The target is a bacterial DUF2442 domain-containing protein.

Target sequence: MGILAAAADERVADVRFDEDRLIVDLMDGRTIAVPLAWYPRLFEATPAQRAHWEKIGAGYGIHWPDIDEDLSTEGLLRGAPAPRVKAA

Starting minibinder sequence: SPDDLSDEEKEKIYKKEFDKQAKKYRKKIKKDFGEDEAKKFDKVAKEVKIKVIGDAVYLFLTKGFSVADVLEFIRLMAKLAYKNFAALVRKRNQ

Folding the sequences together gives this model.
């Protein structure tokens, strides 16, 4: 049953930030919000560095060239933070 | 066109691309961290390969993605496996 889209489509549509979260809109209309603290390079990045992103992996990934950070929509949906630094 | 190949031929192309990426990243790990860590990466890459190729064959073929798109997906997932592994090694060596 396609409410907004005919089928799931986990490709990135947009990337946004609020005070403490990374927000990713998917092509199928879902929105994923995760804590920035899960991604230390993004957490420490300037607003300009955060805004400078590009789609990769046929839209299934996001790359931030200024900080060499990469995320997949699969990882975001699974709830996979950046490799542990010490939090858990 | 590679999109007109059989499913079996496409899967071979996908596996070959993953192996190419894994070999590239293994060389970087060996150079940066030594052979013992590169051997550990081989085990990680083997597990990641199974999942990634399964996703590539199942999800993308049923959704009509081109071979080129699936190759880009494979390159992304291999890169993420490498970056995750390298980050954990650096943390352990701190």
């Amino acid at each position: 049953m396609g409410i907004l889209a005919a089928a799931a489509d986990e490709r990135v549509a947009d990337v946004r930030f609020d005070e403490d979260r990374l927000i990713v809109d998917l092509m199928d209309g879902r929105t994923i919000a995760v804590p920035l603290a899960w991604y230390p390079r993004l957490f420490e990045a300037t607003p300009a560095q955060r805004a400078h992103w590009e789609k990769i992996g046929a839209g299934y990934g996001i790359h931030w060239p200024d900080i060499d950070e990469d995320l997949s929509t699969e990882g975001l949906l699974r709830g996979a933070p950046a490799p542990r630094v010490k939090a858990a | 066109s590679p999109d007109d190949l059989s499913d079996e031929e496409k899967e071979k192309i996908y596996k070959k691309e993953f192996d190419k990426q894994a070999k590239k990243y293994r060389k970087k790990i060996k150079k940066d961290f030594g052979e013992d860590e590169a051997k550990k990466f081989d085990k990680v890459a083997k597990e990641v390969k199974i999942k990634v190729i399964g996703d590539a064959v199942y999800l993308f073929l049923t959704k009509g993605f081109s071979v080129a798109d699936v190759l880009e997906f494979i390159r992304l997932m291999a890169k993420l496996a490498y970056k995750n592994f390298a980050a954990l090694v650096r943390k352990r060596n701190q």

All structures and binding outcomes here are computed predictions, and none has been tested by experiment.

## Mutant 1: position 76

L to V at position 76 decreases predicted affinity. In the starting design, L76 on the binder's third helix rests against the target's I56, G57, Y60 and G61. With valine, the model cannot place the binder reliably. Glycines leave room for a side chain to approach the backbone, and valine is probably too short to fill it.

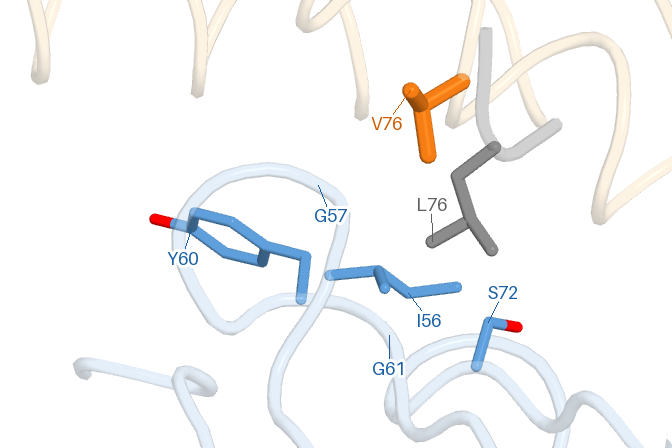
L to V at position 76 near target I56, G57, Y60 and G61, with the old side chain gray, the new one orange and target residues blue. In every panel, a dashed line is a polar contact in that particular model; only those that persist from model to model count as bonds in the text.

## Mutant 2: positions 76, 79 and 91

Three substitutions, L to Y at position 76, K to R at position 79 and K to L at position 91, make the binder far less likely to bind, by the model. Originally, binder K79 forms a salt bridge with target D70, and binder K91 lies against target R84 and V85. The mutant has no dependable docked structure. Tyrosine may be too bulky for the leucine site, but the effects cannot be separated.

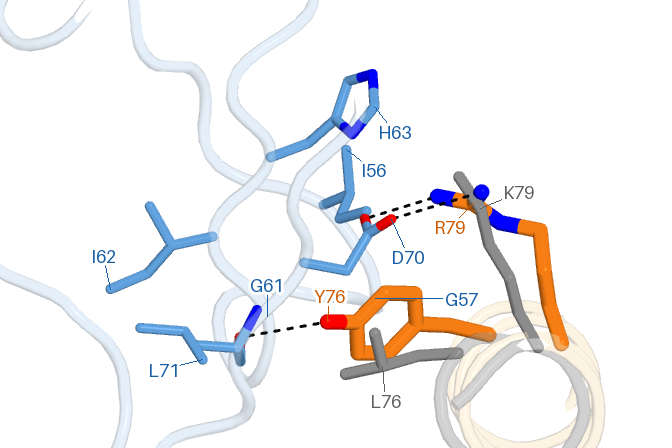
L to Y at position 76 and K to R at position 79, near target I56, G57, G61 and D70.

## Mutant 3: position 63

With K to R at position 63, predicted affinity is essentially unchanged. Both long, basic side chains donate a hydrogen bond from the second helix to the backbone of target A8. Binder K91 loses touch with target V85, at no evident cost. The starting design remains the running best.

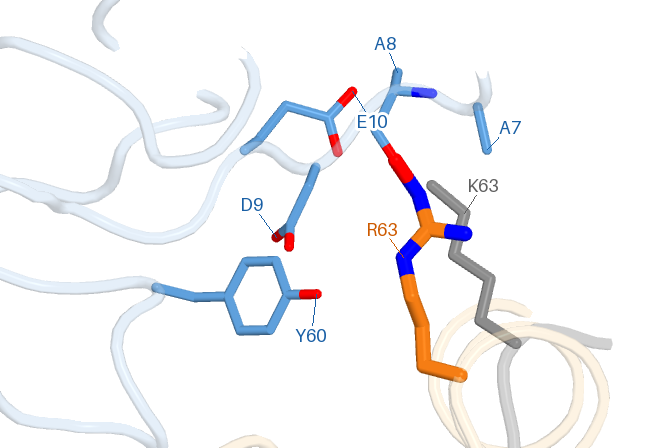
K to R at position 63, beside target A7, A8 and D9.

## Mutant 4: positions 63, 69 and 84

Combining K to I at position 63, D to V at position 69 and N to Q at position 84 decreases predicted affinity sharply. The original residues contact target A8, A58 and P83, respectively, whereas the mutant's placement is uncertain. Isoleucine has no side-chain donor for the hydrogen bond to A8, though any of the three substitutions could be responsible.

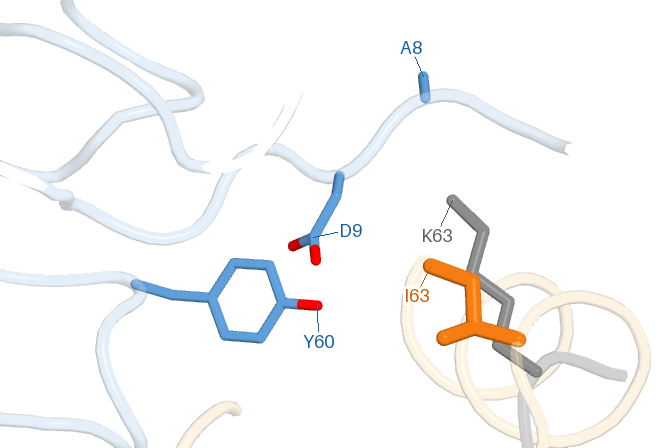
K to I at position 63, near target A8, D9 and Y60.

## Mutant 5: position 83

The model rates the mutant with K to V at position 83 as less likely to bind. Binder K83 forms salt bridges with target D68 and D70 and a hydrogen bond to the D68 backbone. Valine can supply neither, and no convincing complex emerges. The lysine's attraction to this acidic patch apparently outweighs its proximity to the target's positive R41.

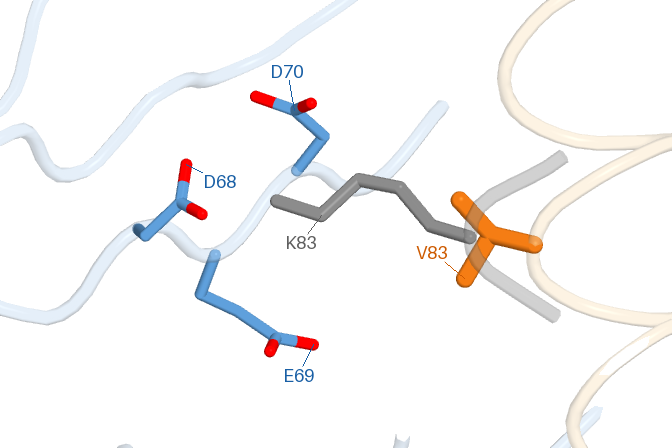
K to V at position 83, facing target D68, E69 and D70.

## Mutant 6: position 51

K to V at position 51 causes a large decrease in predicted affinity and leaves the binding mode unresolved. Binder K51 only grazes target E74, which hardly explains so large an effect. Longer-range attraction to E74 may matter, or the β-branched valine may suit the second helix poorly.

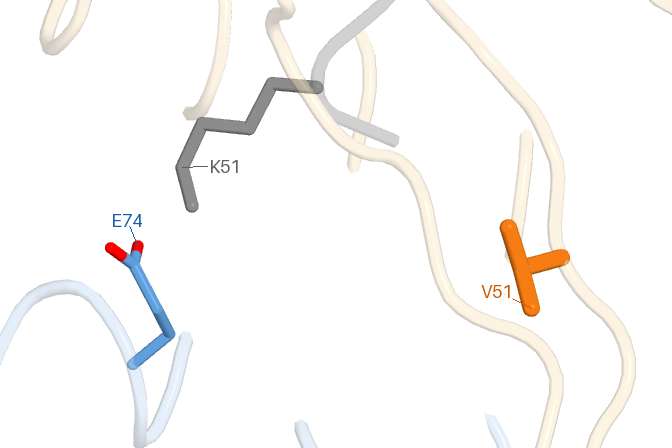
K to V at position 51 near target E74, with the mutant laid onto the earlier design's pose.

## Mutant 7: position 60

After F to Y at position 60, the binder is about as likely to bind as before, by the model. Neither ring, on the second helix, contacts the target consistently, so the added hydroxyl has no apparent partner there. Binder N84 loses its contact with target P83.

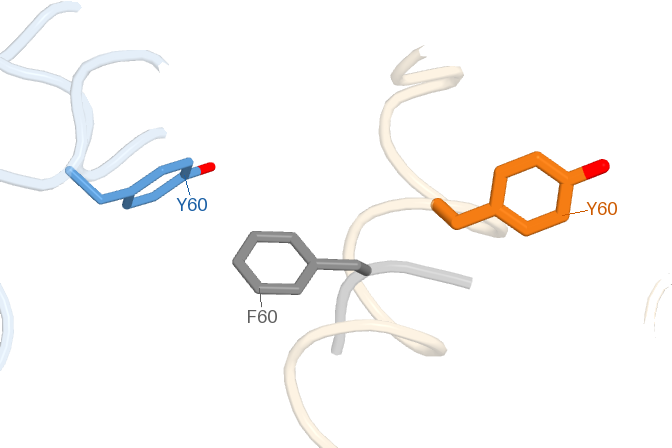
F to Y at binder position 60, shown with the target's Y60.

## Mutant 8: position 60

F to W at position 60 leaves predicted affinity about level. The larger ring also finds no lasting target contact, while binder K91 slips away from target V85. This position seems to tolerate different aromatics, and the starting design is still the running best.

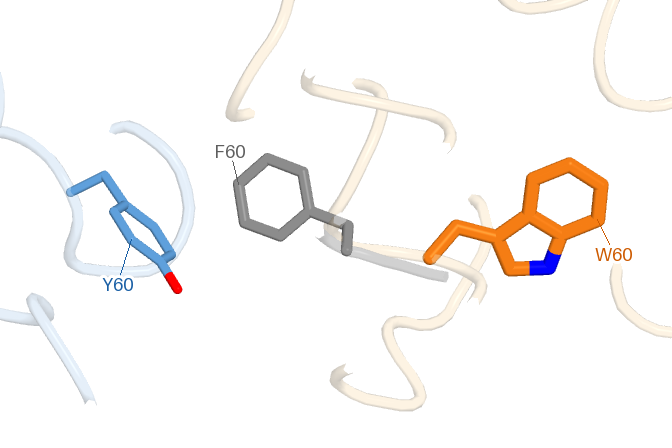
F to W at binder position 60, shown with the target's Y60.

## Mutant 9: position 77

Predicted affinity increases with M to R at position 77. The methionine, on the third helix, only brushes target S72 and E74, whereas arginine settles against E74. A long, positive side chain plausibly suits this acidic neighbor, although no salt bridge is seen. This mutant becomes the running best.

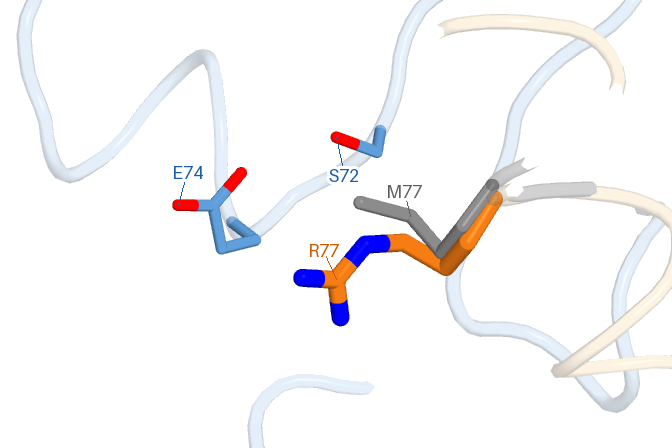
M to R at position 77, next to target S72 and E74.

## Mutant 10: positions 53, 73 and 91

Together, I to M at position 53, F to Y at position 73 and K to I at position 91 make binding more likely, by the model. Position 53 has no persistent target contact before or after, and both rings at position 73 lie against target Y60. In the running best, binder K91 only skims target R84. Isoleucine rests on both R84 and V85, and binder L88 regains contact with target P83.

Better nonpolar contact at the end of the third helix is a reasonable explanation, but this mutant alone cannot assign credit. All three substitutions are carried forward.

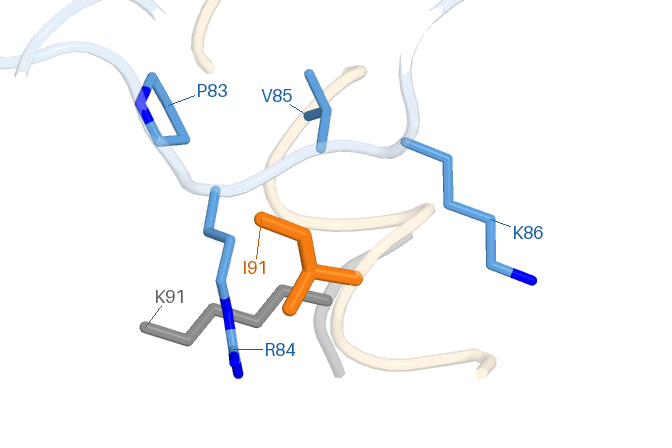
K to I at position 91, beside target P83, R84 and V85.

## Mutant 11: position 65

F to L at position 65 increases predicted affinity. The phenylalanine, in a binder loop, leans on target R11 and Y60, while leucine keeps only a faint contact with Y60. Elsewhere, binder K51 gains a salt bridge with target E74, and binder D55 comes near that same negative charge. The smaller side chain may let the binder settle differently, with the salt bridge outweighing the lost contact and the repulsion. L65 joins the running best.

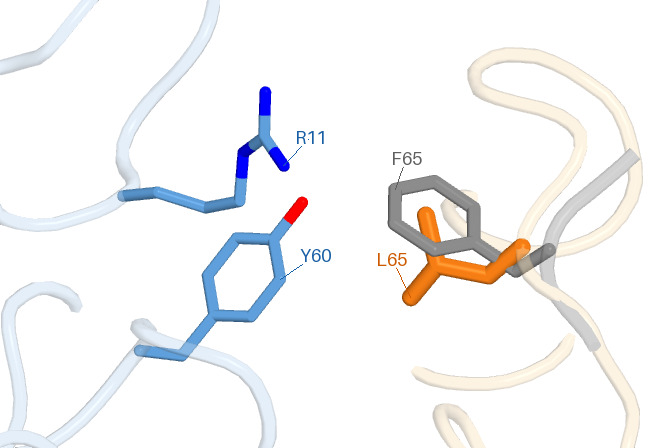
F to L at position 65, near target R11 and Y60.

## Mutant 12: positions 55, 83 and 87

With D to E at position 55, K to R at position 83 and A to V at position 87, predicted affinity decreases steeply. Binder E55 remains close to target E74, and binder V87 still touches target P83. Binder R83 keeps the lysine's interactions, including its closeness to target R41, and adds a salt bridge with target E69. These contacts do not explain the decrease. Each new side chain is larger, so crowding is possible, but none can be singled out.

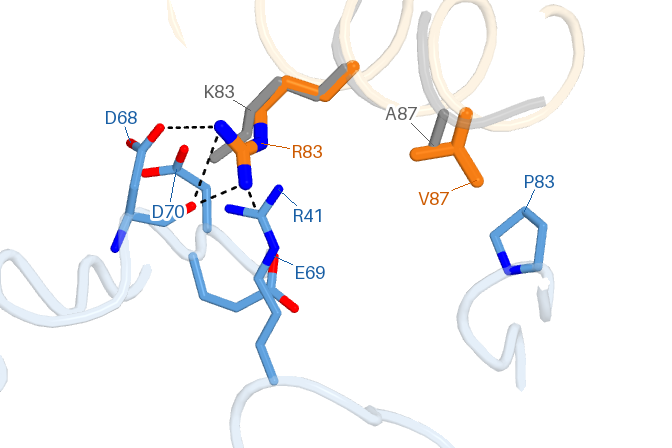
K to R at position 83 and A to V at position 87, with target R41, D68, E69, D70 and P83.

## Mutant 13: position 76

By the model, L to A at position 76 makes the binder much less likely to bind. The leucine's fit against target I56, G57, Y60 and G61 gives way to an uncertain complex. As with valine, a shorter side chain probably leaves this nonpolar site underfilled.

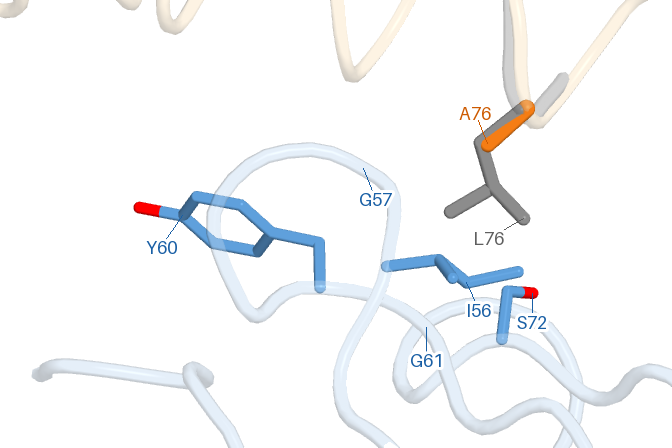
L to A at position 76 near target I56, G57, Y60 and G61, with the mutant laid onto the earlier design's pose.

## Mutant 14: position 80

A large decrease in predicted affinity follows L to Y at position 80. Binder L80, one helical turn from L76, sits against target D70 and S72. With tyrosine, the model finds no trustworthy arrangement. Although those neighbors are polar, the space beside them may be too tight for a long, rigid ring.

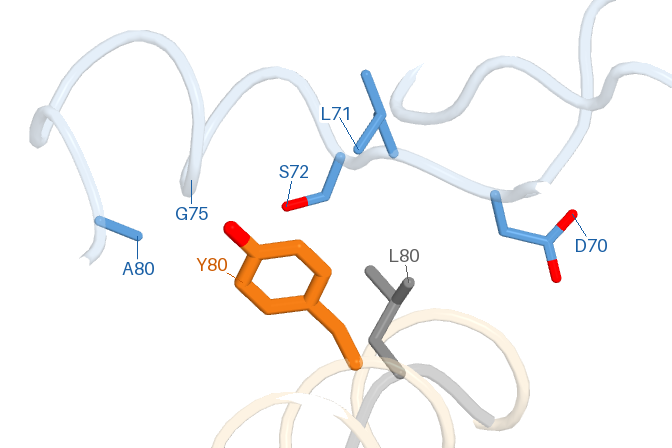
L to Y at position 80, near target D70, L71 and S72.

## Mutant 15: position 84

N to W at position 84 makes no appreciable difference to predicted affinity. Tryptophan lies against target P83, as asparagine does. Binder I91 also reaches that proline, and binder K83 is no longer close to target R41. There seems to be room for bulk here but little reward, and the running best keeps N84.

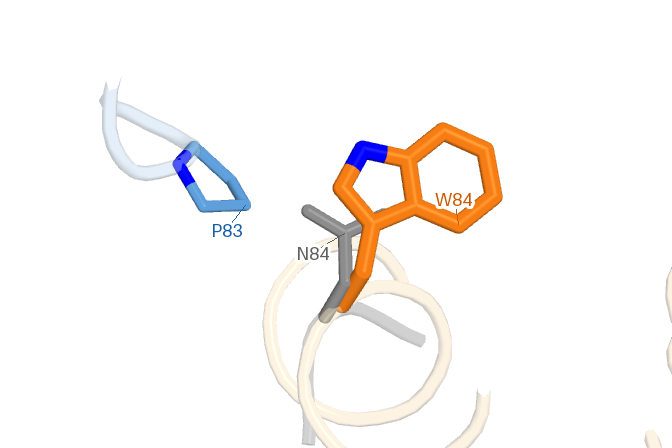
N to W at position 84, beside target P83.

## Mutant 16: position 87

The binder carrying A to Y at position 87 is less likely to bind, by the model. Tyrosine keeps alanine's contact with target P83 and extends to target A82. However, binder N84 leaves P83, binder I91 leaves target R84, and the salt bridge between binder K51 and target E74 disappears. The ring may prop the binder away from the surface.

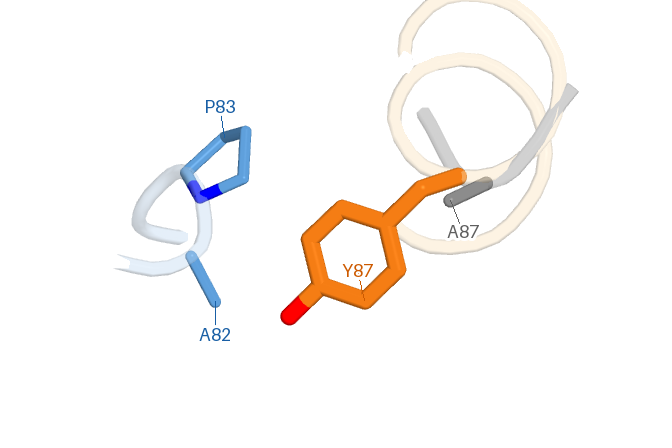
A to Y at position 87, against target A82 and P83.

## Mutant 17: position 91

I to K at position 91 decreases predicted affinity. The restored lysine touches target V85 but lacks isoleucine's contact with target R84. This reversal isolates one substitution from mutant 10 and supports a contribution from I91. A nonpolar side chain can presumably lie along the arginine's hydrocarbon stem without bringing another positive charge near it.

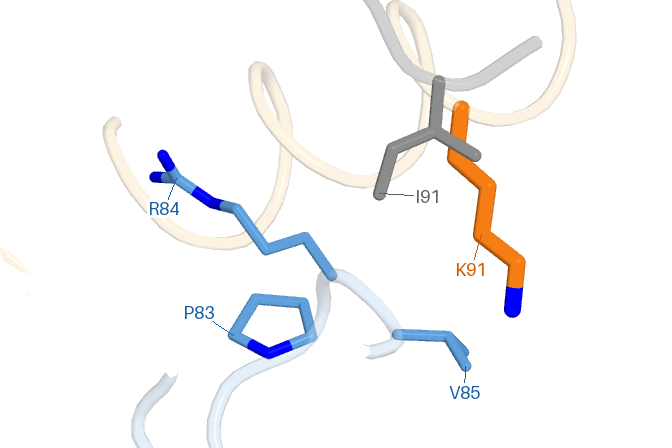
I to K at position 91, near target P83, R84 and V85.

## Mutant 18: position 73

With Y to H at position 73, the model finds binding less likely. Histidine still meets target Y60, but its smaller, more polar ring may cover it less well than tyrosine or phenylalanine. Binder D55 and K83 move away from the like charges of target E74 and R41, respectively, yet that does not compensate.

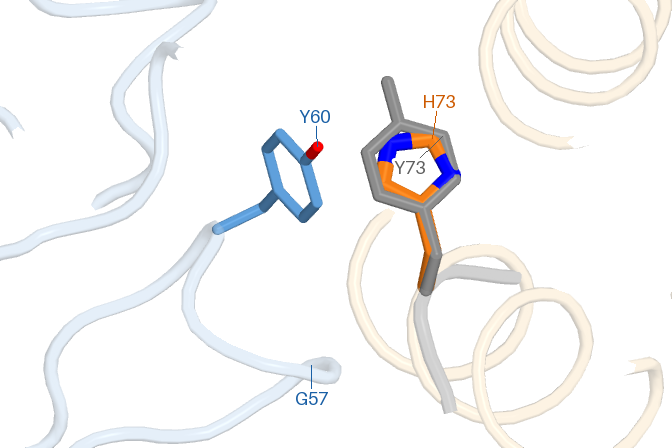
Y to H at position 73, beside target G57 and Y60.

## Mutant 19: position 87

Predicted affinity decreases with A to M at position 87. Methionine maintains the contact with target P83, but target E74 loses its salt bridge with binder K51 and its contact with binder R77, while binder D55 also moves away. As with tyrosine, extra bulk here seems to disturb distant parts of the interface. The running best keeps A87.

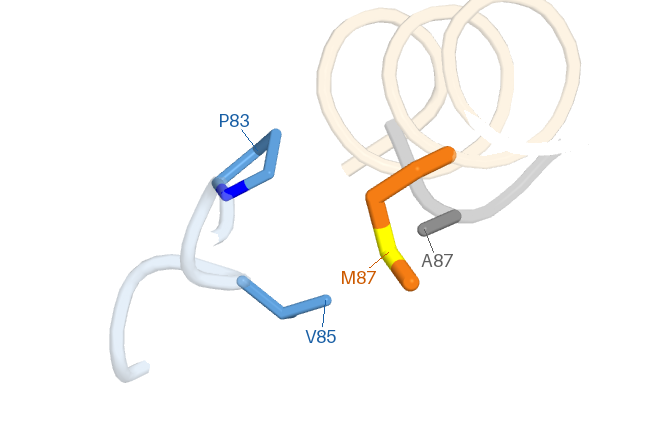
A to M at position 87, near target P83 and V85.

## What the predictions favor

The overall best is mutant 11, with a confidently modelled interface and far higher predicted affinity than the start. It carries I to M at position 53, F to L at position 65, F to Y at position 73, M to R at position 77 and K to I at position 91.

Final sequence: SPDDLSDEEKEKIYKKEFDKQAKKYRKKIKKDFGEDEAKKFDKVAKEVKIKVMGDAVYLFLTKGLSVADVLEYIRLRAKLAYKNFAALVRIRNQ

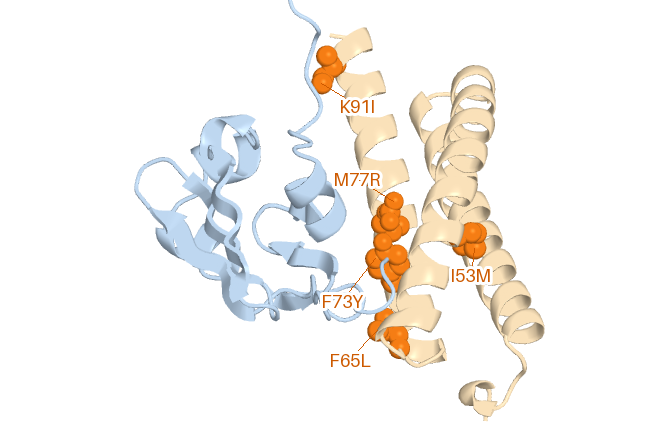
The final complex, with the target pale blue, the binder pale orange and side chains that differ from the start as orange spheres.

The binder's third helix carries most of the interface. The predictions favor leucine at position 76, against target I56, G57, Y60 and G61, and leucine at position 80, against target D70 and S72. Target Y60 is met by binder L59 and by an aromatic at position 73, where tyrosine does better than histidine. In the loop, leucine is preferred to phenylalanine at position 65.

The target's acidic residues favor basic partners: binder K79 and K83 at the D68 and D70 patch, and binder K51 and R77 at E74. Lysine or arginine at position 63 can hydrogen bond to the backbone of target A8. Along target P83 to V85, the model prefers a small alanine at position 87 and a nonpolar isoleucine at position 91, while position 84 accepts asparagine or tryptophan.

The changes to avoid are shortening binder L76, putting tyrosine at position 80, replacing K51 or K83 with valine, and enlarging A87. An added contact does not by itself raise predicted affinity, especially when it comes at the expense of others across the interface.